User: The target is the HicB-like antitoxin of toxin-antitoxin system domain-containing protein from unclassified Desulfobacteraceae.

Target sequence: MLQNYPVNIIPDENSTVIACFPDVPEAMTVGTDEANALEWAQDALVVALSSYMDDRRDIPEPSFPEPGQKTVPLPSSFAVKLKIYQTKHHQIIKEAA

Starting nanobody, numbered sequentially: QVQLQESGGGLVQAGDSLRLSCAASGRTSSIFAMGWFRQAPGKEREFVAGIGWITGLTHYADFVKGRFTISRDNVKNTVYLQMNSLKPEDTAVYYCAAIRLSGYVGSAEWYDYWGQGTQVTVSS

Co-folded model of the target and the binder:
Amino acid sequence: MLQNYPVNIIPDENSTVIACFPDVPEAMTVGTDEANALEWAQDALVVALSSYMDDRRDIPEPSFPEPGQKTVPLPSSFAVKLKIYQTKHHQIIKEAA
Amino acid sequence: QVQLQESGGGLVQAGDSLRLSCAASGRTSSIFAMGWFRQAPGKEREFVAGIGWITGLTHYADFVKGRFTISRDNVKNTVYLQMNSLKPEDTAVYYCAAIRLSGYVGSAEWYDYWGQGTQVTVSS
Repeated sequence: MLQNYPVNIIPDENSTVIACFPDVPEAMTVGTDEANALEWAQDALVVALSSYMDDRRDIPEPSFPEPGQKTVPLPSSFAVKLKIYQTKHHQIIKEAA
Repeated sequence: QVQLQESGGGLVQAGDSLRLSCAASGRTSSIFAMGWFRQAPGKEREFVAGIGWITGLTHYADFVKGRFTISRDNVKNTVYLQMNSLKPEDTAVYYCAAIRLSGYVGSAEWYDYWGQGTQVTVSS
């Protein structure tokens, strides 16, 4: 189910924190600390996945979290929208095949 | 893909308020954040304020010190900068900008789309 994506939290040299998603390379952001970076990371994830839908692409599925990774949940209403999209998208591909 | 149009600039007196608007059009679903930058003559462009498109998270430059407030209207795809207690040193061309997909709201190199700018002049 497309709900929780693993995220890498990486300190940088400017006392800021980078958040990036191995499964969704378009989604990355910077925060002032880990908590701030995770808040912006949720926004980045939603926008990136919305772009996949706009481009009629398959949604990257979340990997199983590796040790040291945190996870970022999708907002509930967006997760529903994404599931509906993915169901219809897979059906269109099967019918065209 | 995204076009940005600023409005609301002008000439005001020190201590006055002014509200800038930036309307986004085109493929606005890809906007991660919008921000305001300014550039005074002979100076480098500097970050003023930014706002996240999904949850409305905000980030302000230190010099703002609560005088400016960024807000948005997602139905109109418009971002506002309310500027209060204006000082002559706030005189600059103000640029609206947008980040596509993801990035860092506080740094200009992450912004993919830029408006043409609106002049704000604050006289003594």

Expert: Every structure and binding outcome here comes from computation rather than experiment.

User: Is the candidate with I54V and A108E better, worse or the same as the starting nanobody?

Expert: About the same, by prediction. In CDR2, I54 rests against the target's helical D43, V46 and V47, while the shorter valine keeps only D43. CDR3 position 108 has no steady contact either way. The start remains the parent sequence, on which the next candidate builds.

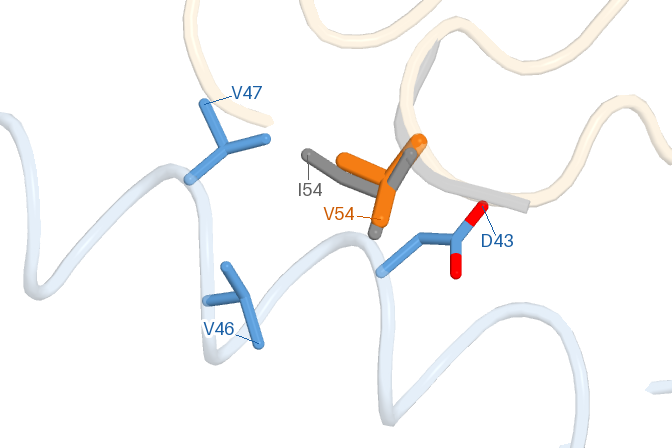
I54V beside target D43, V46 and V47, with the old side chain gray, the new one orange and target residues blue. Each close-up shows one of several predicted models, with close polar atoms joined by dashes; the text goes by what most predictions agree on, which may be fewer bonds.

User: Rate I31N with L57I.

Expert: Harmful, most likely, so both are dropped. CDR1 position 31 still grazes target V47, and CDR2 position 57 still lies against target E39 and W40. The contacts don't explain the predicted decline.

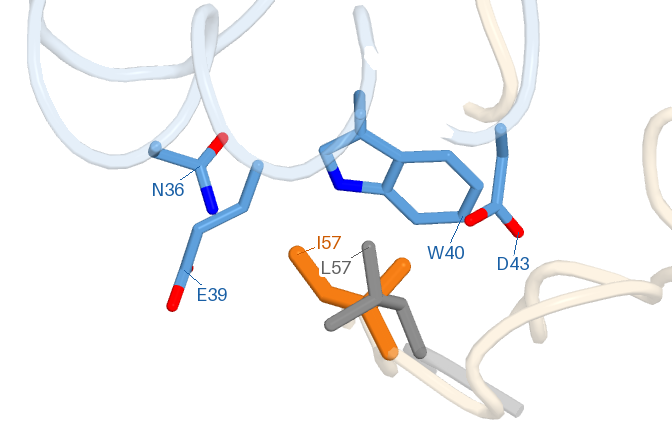
L57I with target N36, E39, W40 and D43.

User: Does R27N with F32V improve or worsen binding?

Expert: It greatly worsens predicted binding, and the nanobody cannot be placed reliably. In the parent sequence's CDR1, R27 forms a salt bridge with target D55, and F32 nestles against target W40, D43 and A44. Losing either the charge or the broad ring could be responsible.

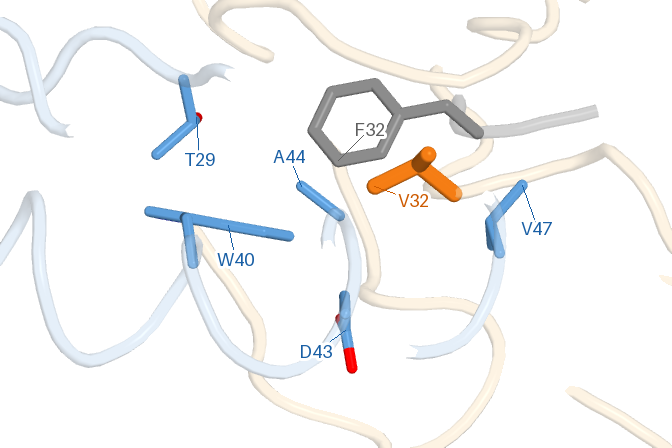
F32V with target T29, W40, D43, A44 and V47.

User: Is I54V with S102G better, worse or the same?

Expert: Better, by prediction, and both enter the parent sequence. V54 meets target D43 and V46 but gives up V47. In CDR3, S102 hydrogen-bonds to the backbone of target E26 and M28, which glycine only brushes. Glycine's flexibility may help the loop settle, though neither change is tested alone.

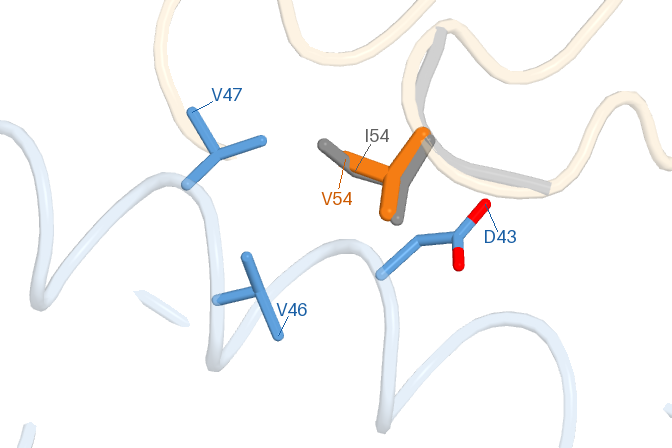
I54V with target D43, V46 and V47.

User: How do you rate F32K with G56D?

Expert: Very harmful, most likely, with no dependable binding arrangement predicted. Lysine puts a charge where the binder's ring meets target W40 and A44. In CDR2, G56 skims target D43, which might repel an aspartate. Neither change is kept.

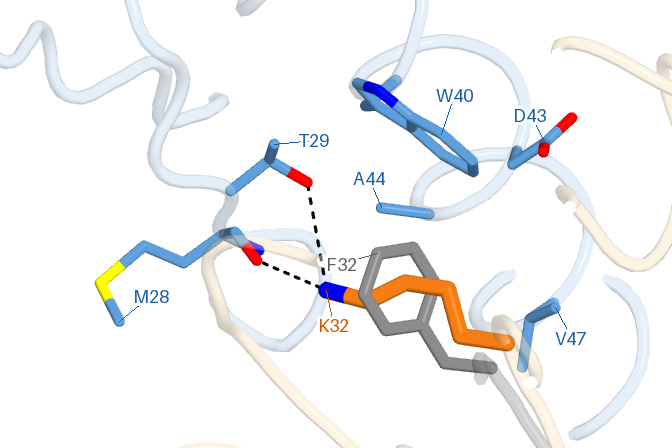
F32K with target M28, T29, W40, D43, A44 and V47.

User: Do Y104I and W110Y improve or worsen binding?

Expert: They worsen it sharply in the prediction. In CDR3, I104 still touches target V30, as the tyrosine does, but position 110 moves from target M28 to V30. Binder V54 also loses target D43. The original, larger side chains may cover this nonpolar patch better, and both stay.

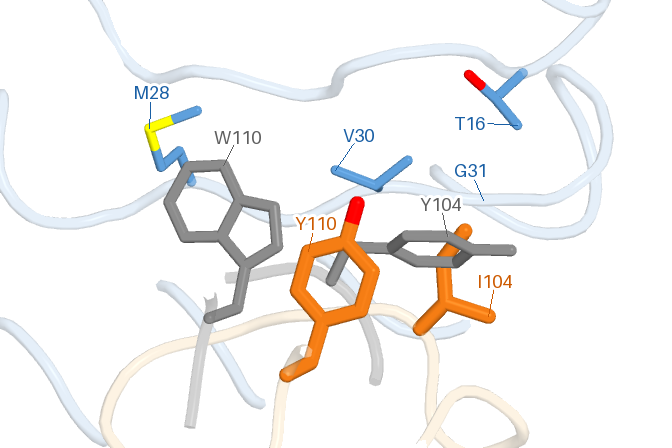
Y104I and W110Y with target T16, M28, V30 and G31.

User: Is S30I with G52P better, worse or the same?

Expert: Far worse, by prediction, and the binder's placement becomes uncertain. In the parent sequence, CDR1's S30 lightly touches target V47, and CDR2's G52 grazes target W40 and D43. Added bulk may not fit, or proline may distort the backbone.

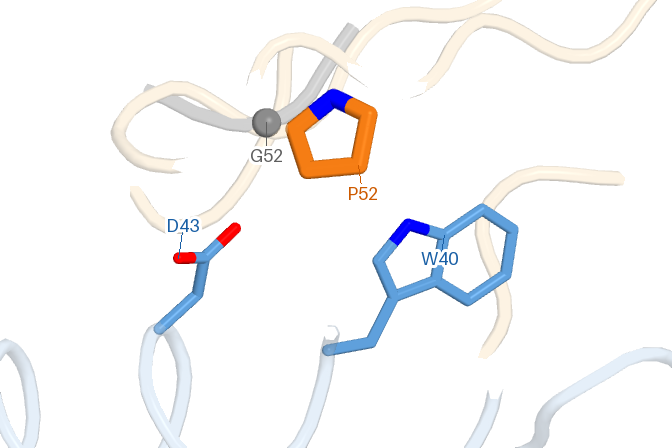
G52P with target W40 and D43.

User: Rate L57G together with Y104M.

Expert: Strongly harmful to predicted binding, so neither stays. Binder L57 leans on target E39 and W40, whereas glycine hardly reaches W40. Binder M104 retains target V30, which binder W110 now also touches, while binder L101 loses target E26. Removing either the leucine's surface or the tyrosine's ring could loosen the fit.

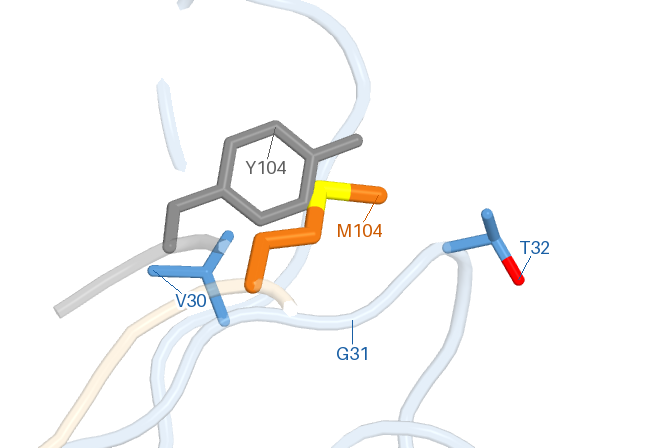
Y104M with target V30, G31 and T32.

User: Can you tell me whether T55R with G106P improves or worsens binding?

Expert: It improves predicted binding, and both join the parent sequence. In CDR2, T55 hydrogen-bonds to target D43. The longer, positive arginine forms a salt bridge there and hydrogen-bonds to target Q42 and the E39 backbone, which seems to suit this acidic helix.

P106 in CDR3 makes no steady contact but may stiffen its loop. Nearby, binder G103 trades a hydrogen bond to target T29 for backbone pairing with V30. Binder Y104 gains target T16, and binder F32 gains target T29. Either change could account for the improvement.

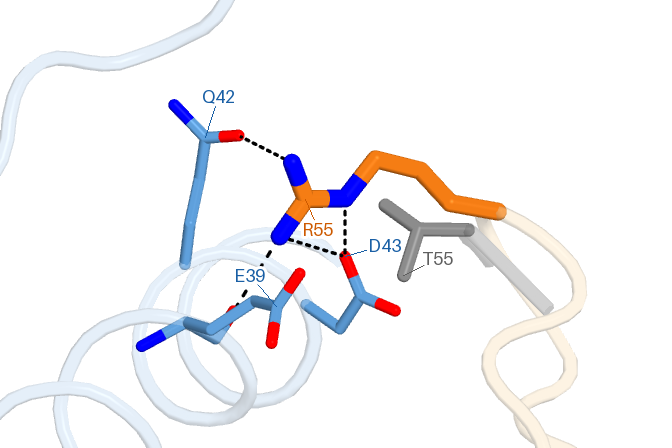
T55R with target E39, Q42 and D43.

User: Is V54I with Y104M better, worse or the same as that parent sequence?

Expert: Far worse, by prediction. Binder I54 keeps target D43 and swaps V46 for V47. Binder Y104 lies across target strand residues T16, V30 and G31, whereas methionine meets I18 and V30. Binder G103 reverts from target V30 to T29. Since the start also has I54, losing the flat ring is the likelier cause, though that is an inference.

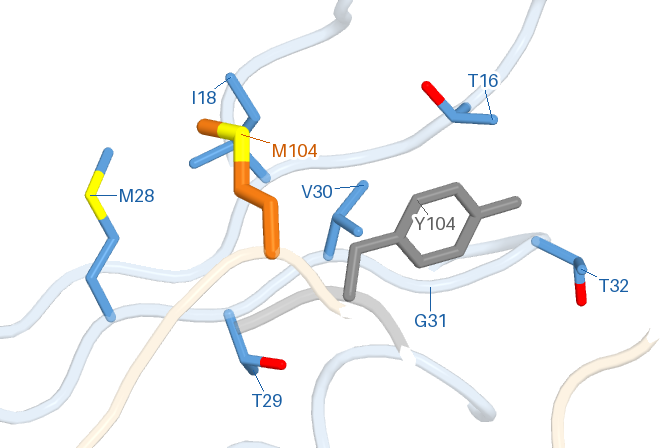
Y104M with target T16, I18 and M28 through T32.

User: What is your rating of F32T with H59A?

Expert: Very harmful, the predictions suggest. Binder F32 fits among target T29, W40, D43 and A44, while threonine contacts only V47. CDR2 position 59 loses a faint touch on target T32, and binder R27 loses a hydrogen bond to target S51. The missing ring probably matters most, but the pair doesn't isolate it.

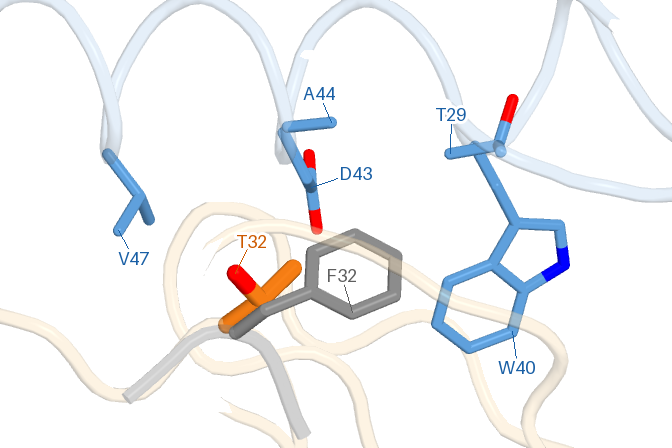
F32T with target T29, W40, D43, A44 and V47.

User: Do S29F and V54F improve or worsen binding?

Expert: They greatly worsen expected binding, leaving no trustworthy model of the complex. CDR1's S29 hydrogen-bonds to target D54, which a phenylalanine side chain cannot do. Binder V54 sits against target D43 and V46, where a ring may crowd the helix.

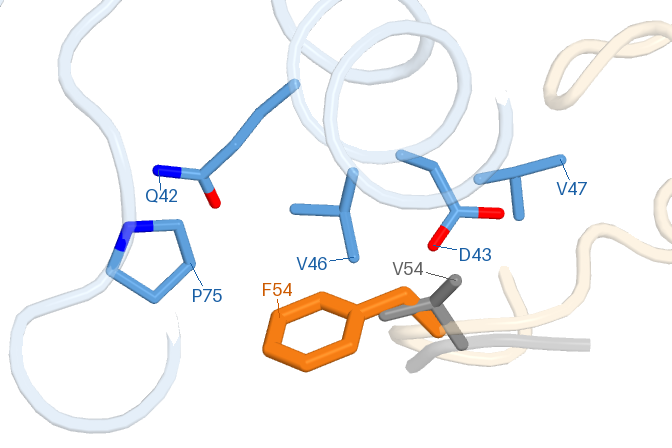
V54F with target Q42, D43, V46, V47 and P75.

User: Is the F32D and V54Y candidate better, worse or the same?

Expert: Far worse, by prediction, with no reliable placement. Aspartate replaces the binder's ring beside target W40 and D43, potentially burying a negative charge next to another. Tyrosine may be too large for the valine's spot against target D43 and V46.

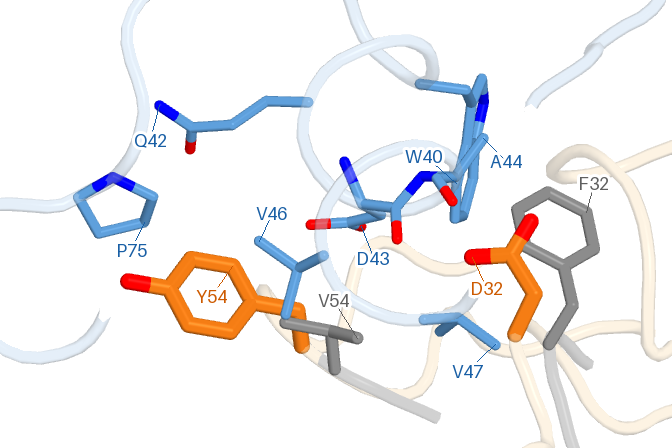
F32D and V54Y with target W40, Q42, D43, A44, V46, V47 and P75.

User: Rate I31V with Y104V.

Expert: Very harmful, most likely, and the modelled binder shifts position. Its residue 31 loses a slight touch on target V47. Its residue 104 leaves target T16, V30 and G31 for W40 and a backbone hydrogen bond to T29. Binder R27, F32 and V105 lose target S51, T29 and W40, respectively. This suggests the tyrosine helps orient the nanobody. The parent sequence stands.

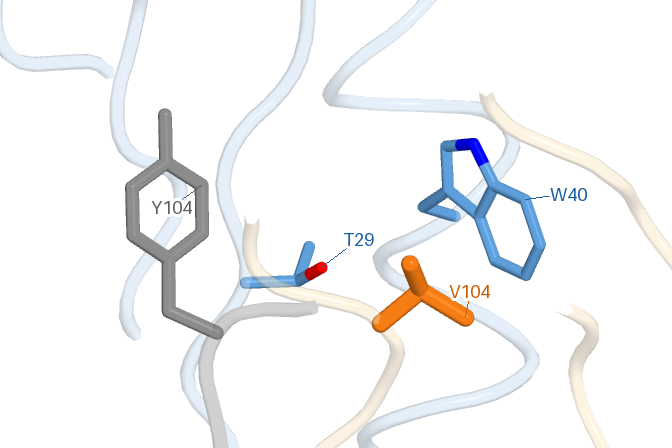
Y104V with target T29 and W40, with the old binder overlaid on the new pose.

User: Does S30G with W53M improve or worsen binding?

Expert: It improves computed binding, and both are carried forward. Binder position 30 grazes target V47 before and after, and CDR2 position 53 has no steady contact either way. Binder R27 even loses its hydrogen bond to target S51, so the contacts leave this gain unexplained.

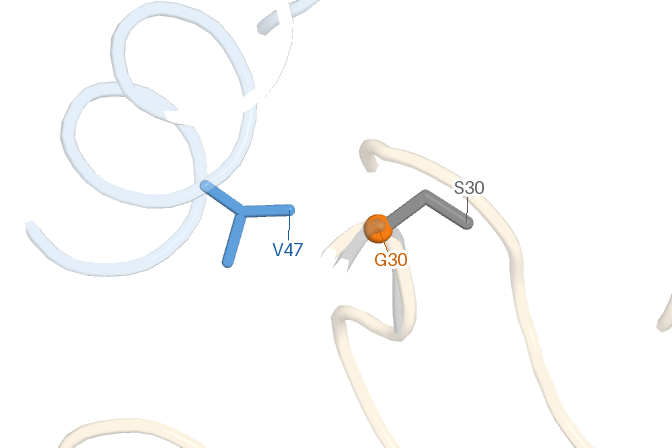
S30G with target V47.

User: Is V54R with L57R better, worse or the same?

Expert: Far worse, by prediction. Both arginines retain their predecessors' contacts. R54 adds a salt bridge to target D43 and a hydrogen bond to Q42, and R57 adds a salt bridge to target E39. However, binder R55 loses a backbone hydrogen bond to target D43, and binder G103 loses its pairing with target V30. Crowding long, positive side chains around R55 may cost more than the new bridges return.

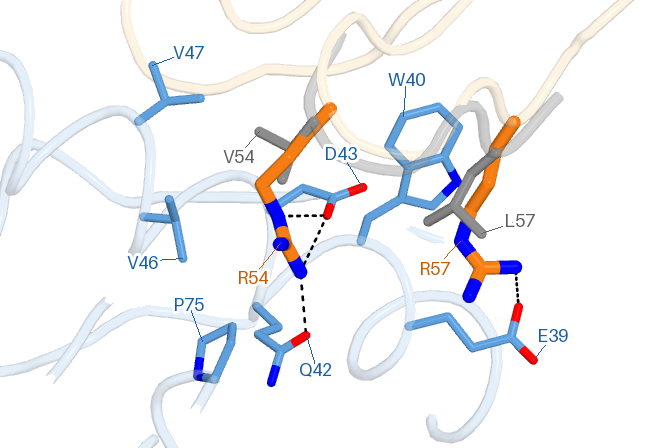
V54R and L57R with target E39, W40, Q42, D43, V46, V47 and P75.

User: How do you rate F32L with G102Y?

Expert: Very harmful, most likely, with no convincing complex predicted. Leucine is nonpolar but lacks the flat face that binder F32 offers target T29, W40, D43 and A44. Binder G102 skims target E26, M28 and A44, where tyrosine may have no room. Neither is kept.

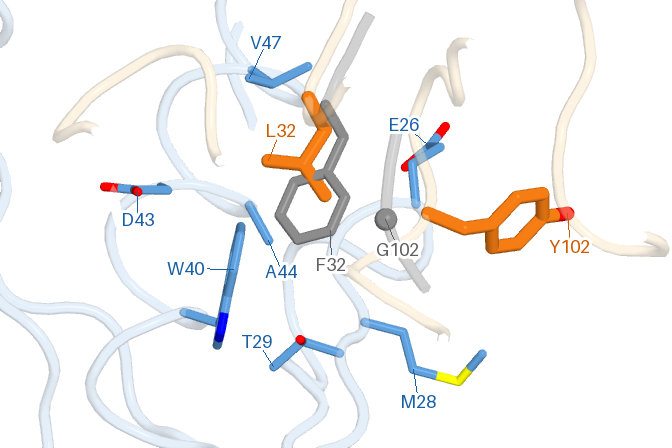
F32L and G102Y with target E26, M28, T29, W40, D43, A44 and V47.

User: Which design is best overall, and what does this target want from a binder?

Expert: The best carries S30G, W53M, I54V, T55R, S102G and G106P. It has a confidently modelled interface and is predicted to bind far better than the start.

Its sequence: QVQLQESGGGLVQAGDSLRLSCAASGRTSGIFAMGWFRQAPGKEREFVAGIGMVRGLTHYADFVKGRFTISRDNVKNTVYLQMNSLKPEDTAVYYCAAIRLGGYVPSAEWYDYWGQGTQVTVSS

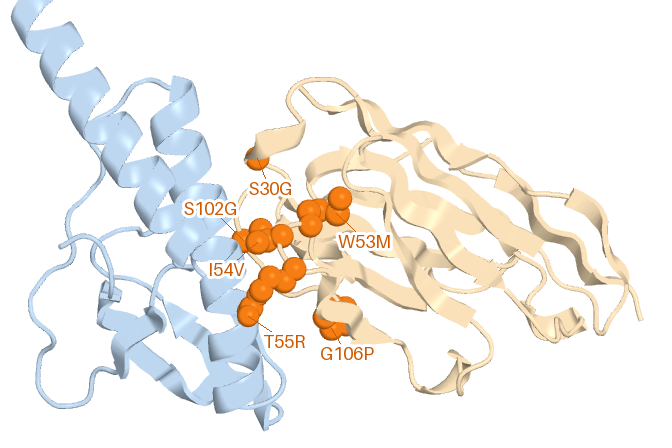
The whole final complex, with the target pale blue, the binder pale orange and side chains that differ from the start as orange spheres.

The predictions favor aromatic side chains at binder F32, beside target W40 and A44, and binder Y104, over target T16, V30 and G31. Every candidate replacing either fares far worse, though always alongside another change.

Along the target helix, they favor a modest aliphatic residue at binder 54, leucine at 57 and arginine at 55, which reaches target E39, Q42 and D43. Binder R27 and S29 supply polar partners for target D55 and D54. In CDR3, the favored loop has glycine at 102 and proline at 106, with G103 pairing with the backbone of target M28 and V30. Binder L101, V105 and W110 add nonpolar contact with target E26, W40 and M28, respectively.

The paired changes argue against charged or smaller residues at binder 32, rings at 54 or 102, proline at 52, and extra arginines around R55, even when those form salt bridges.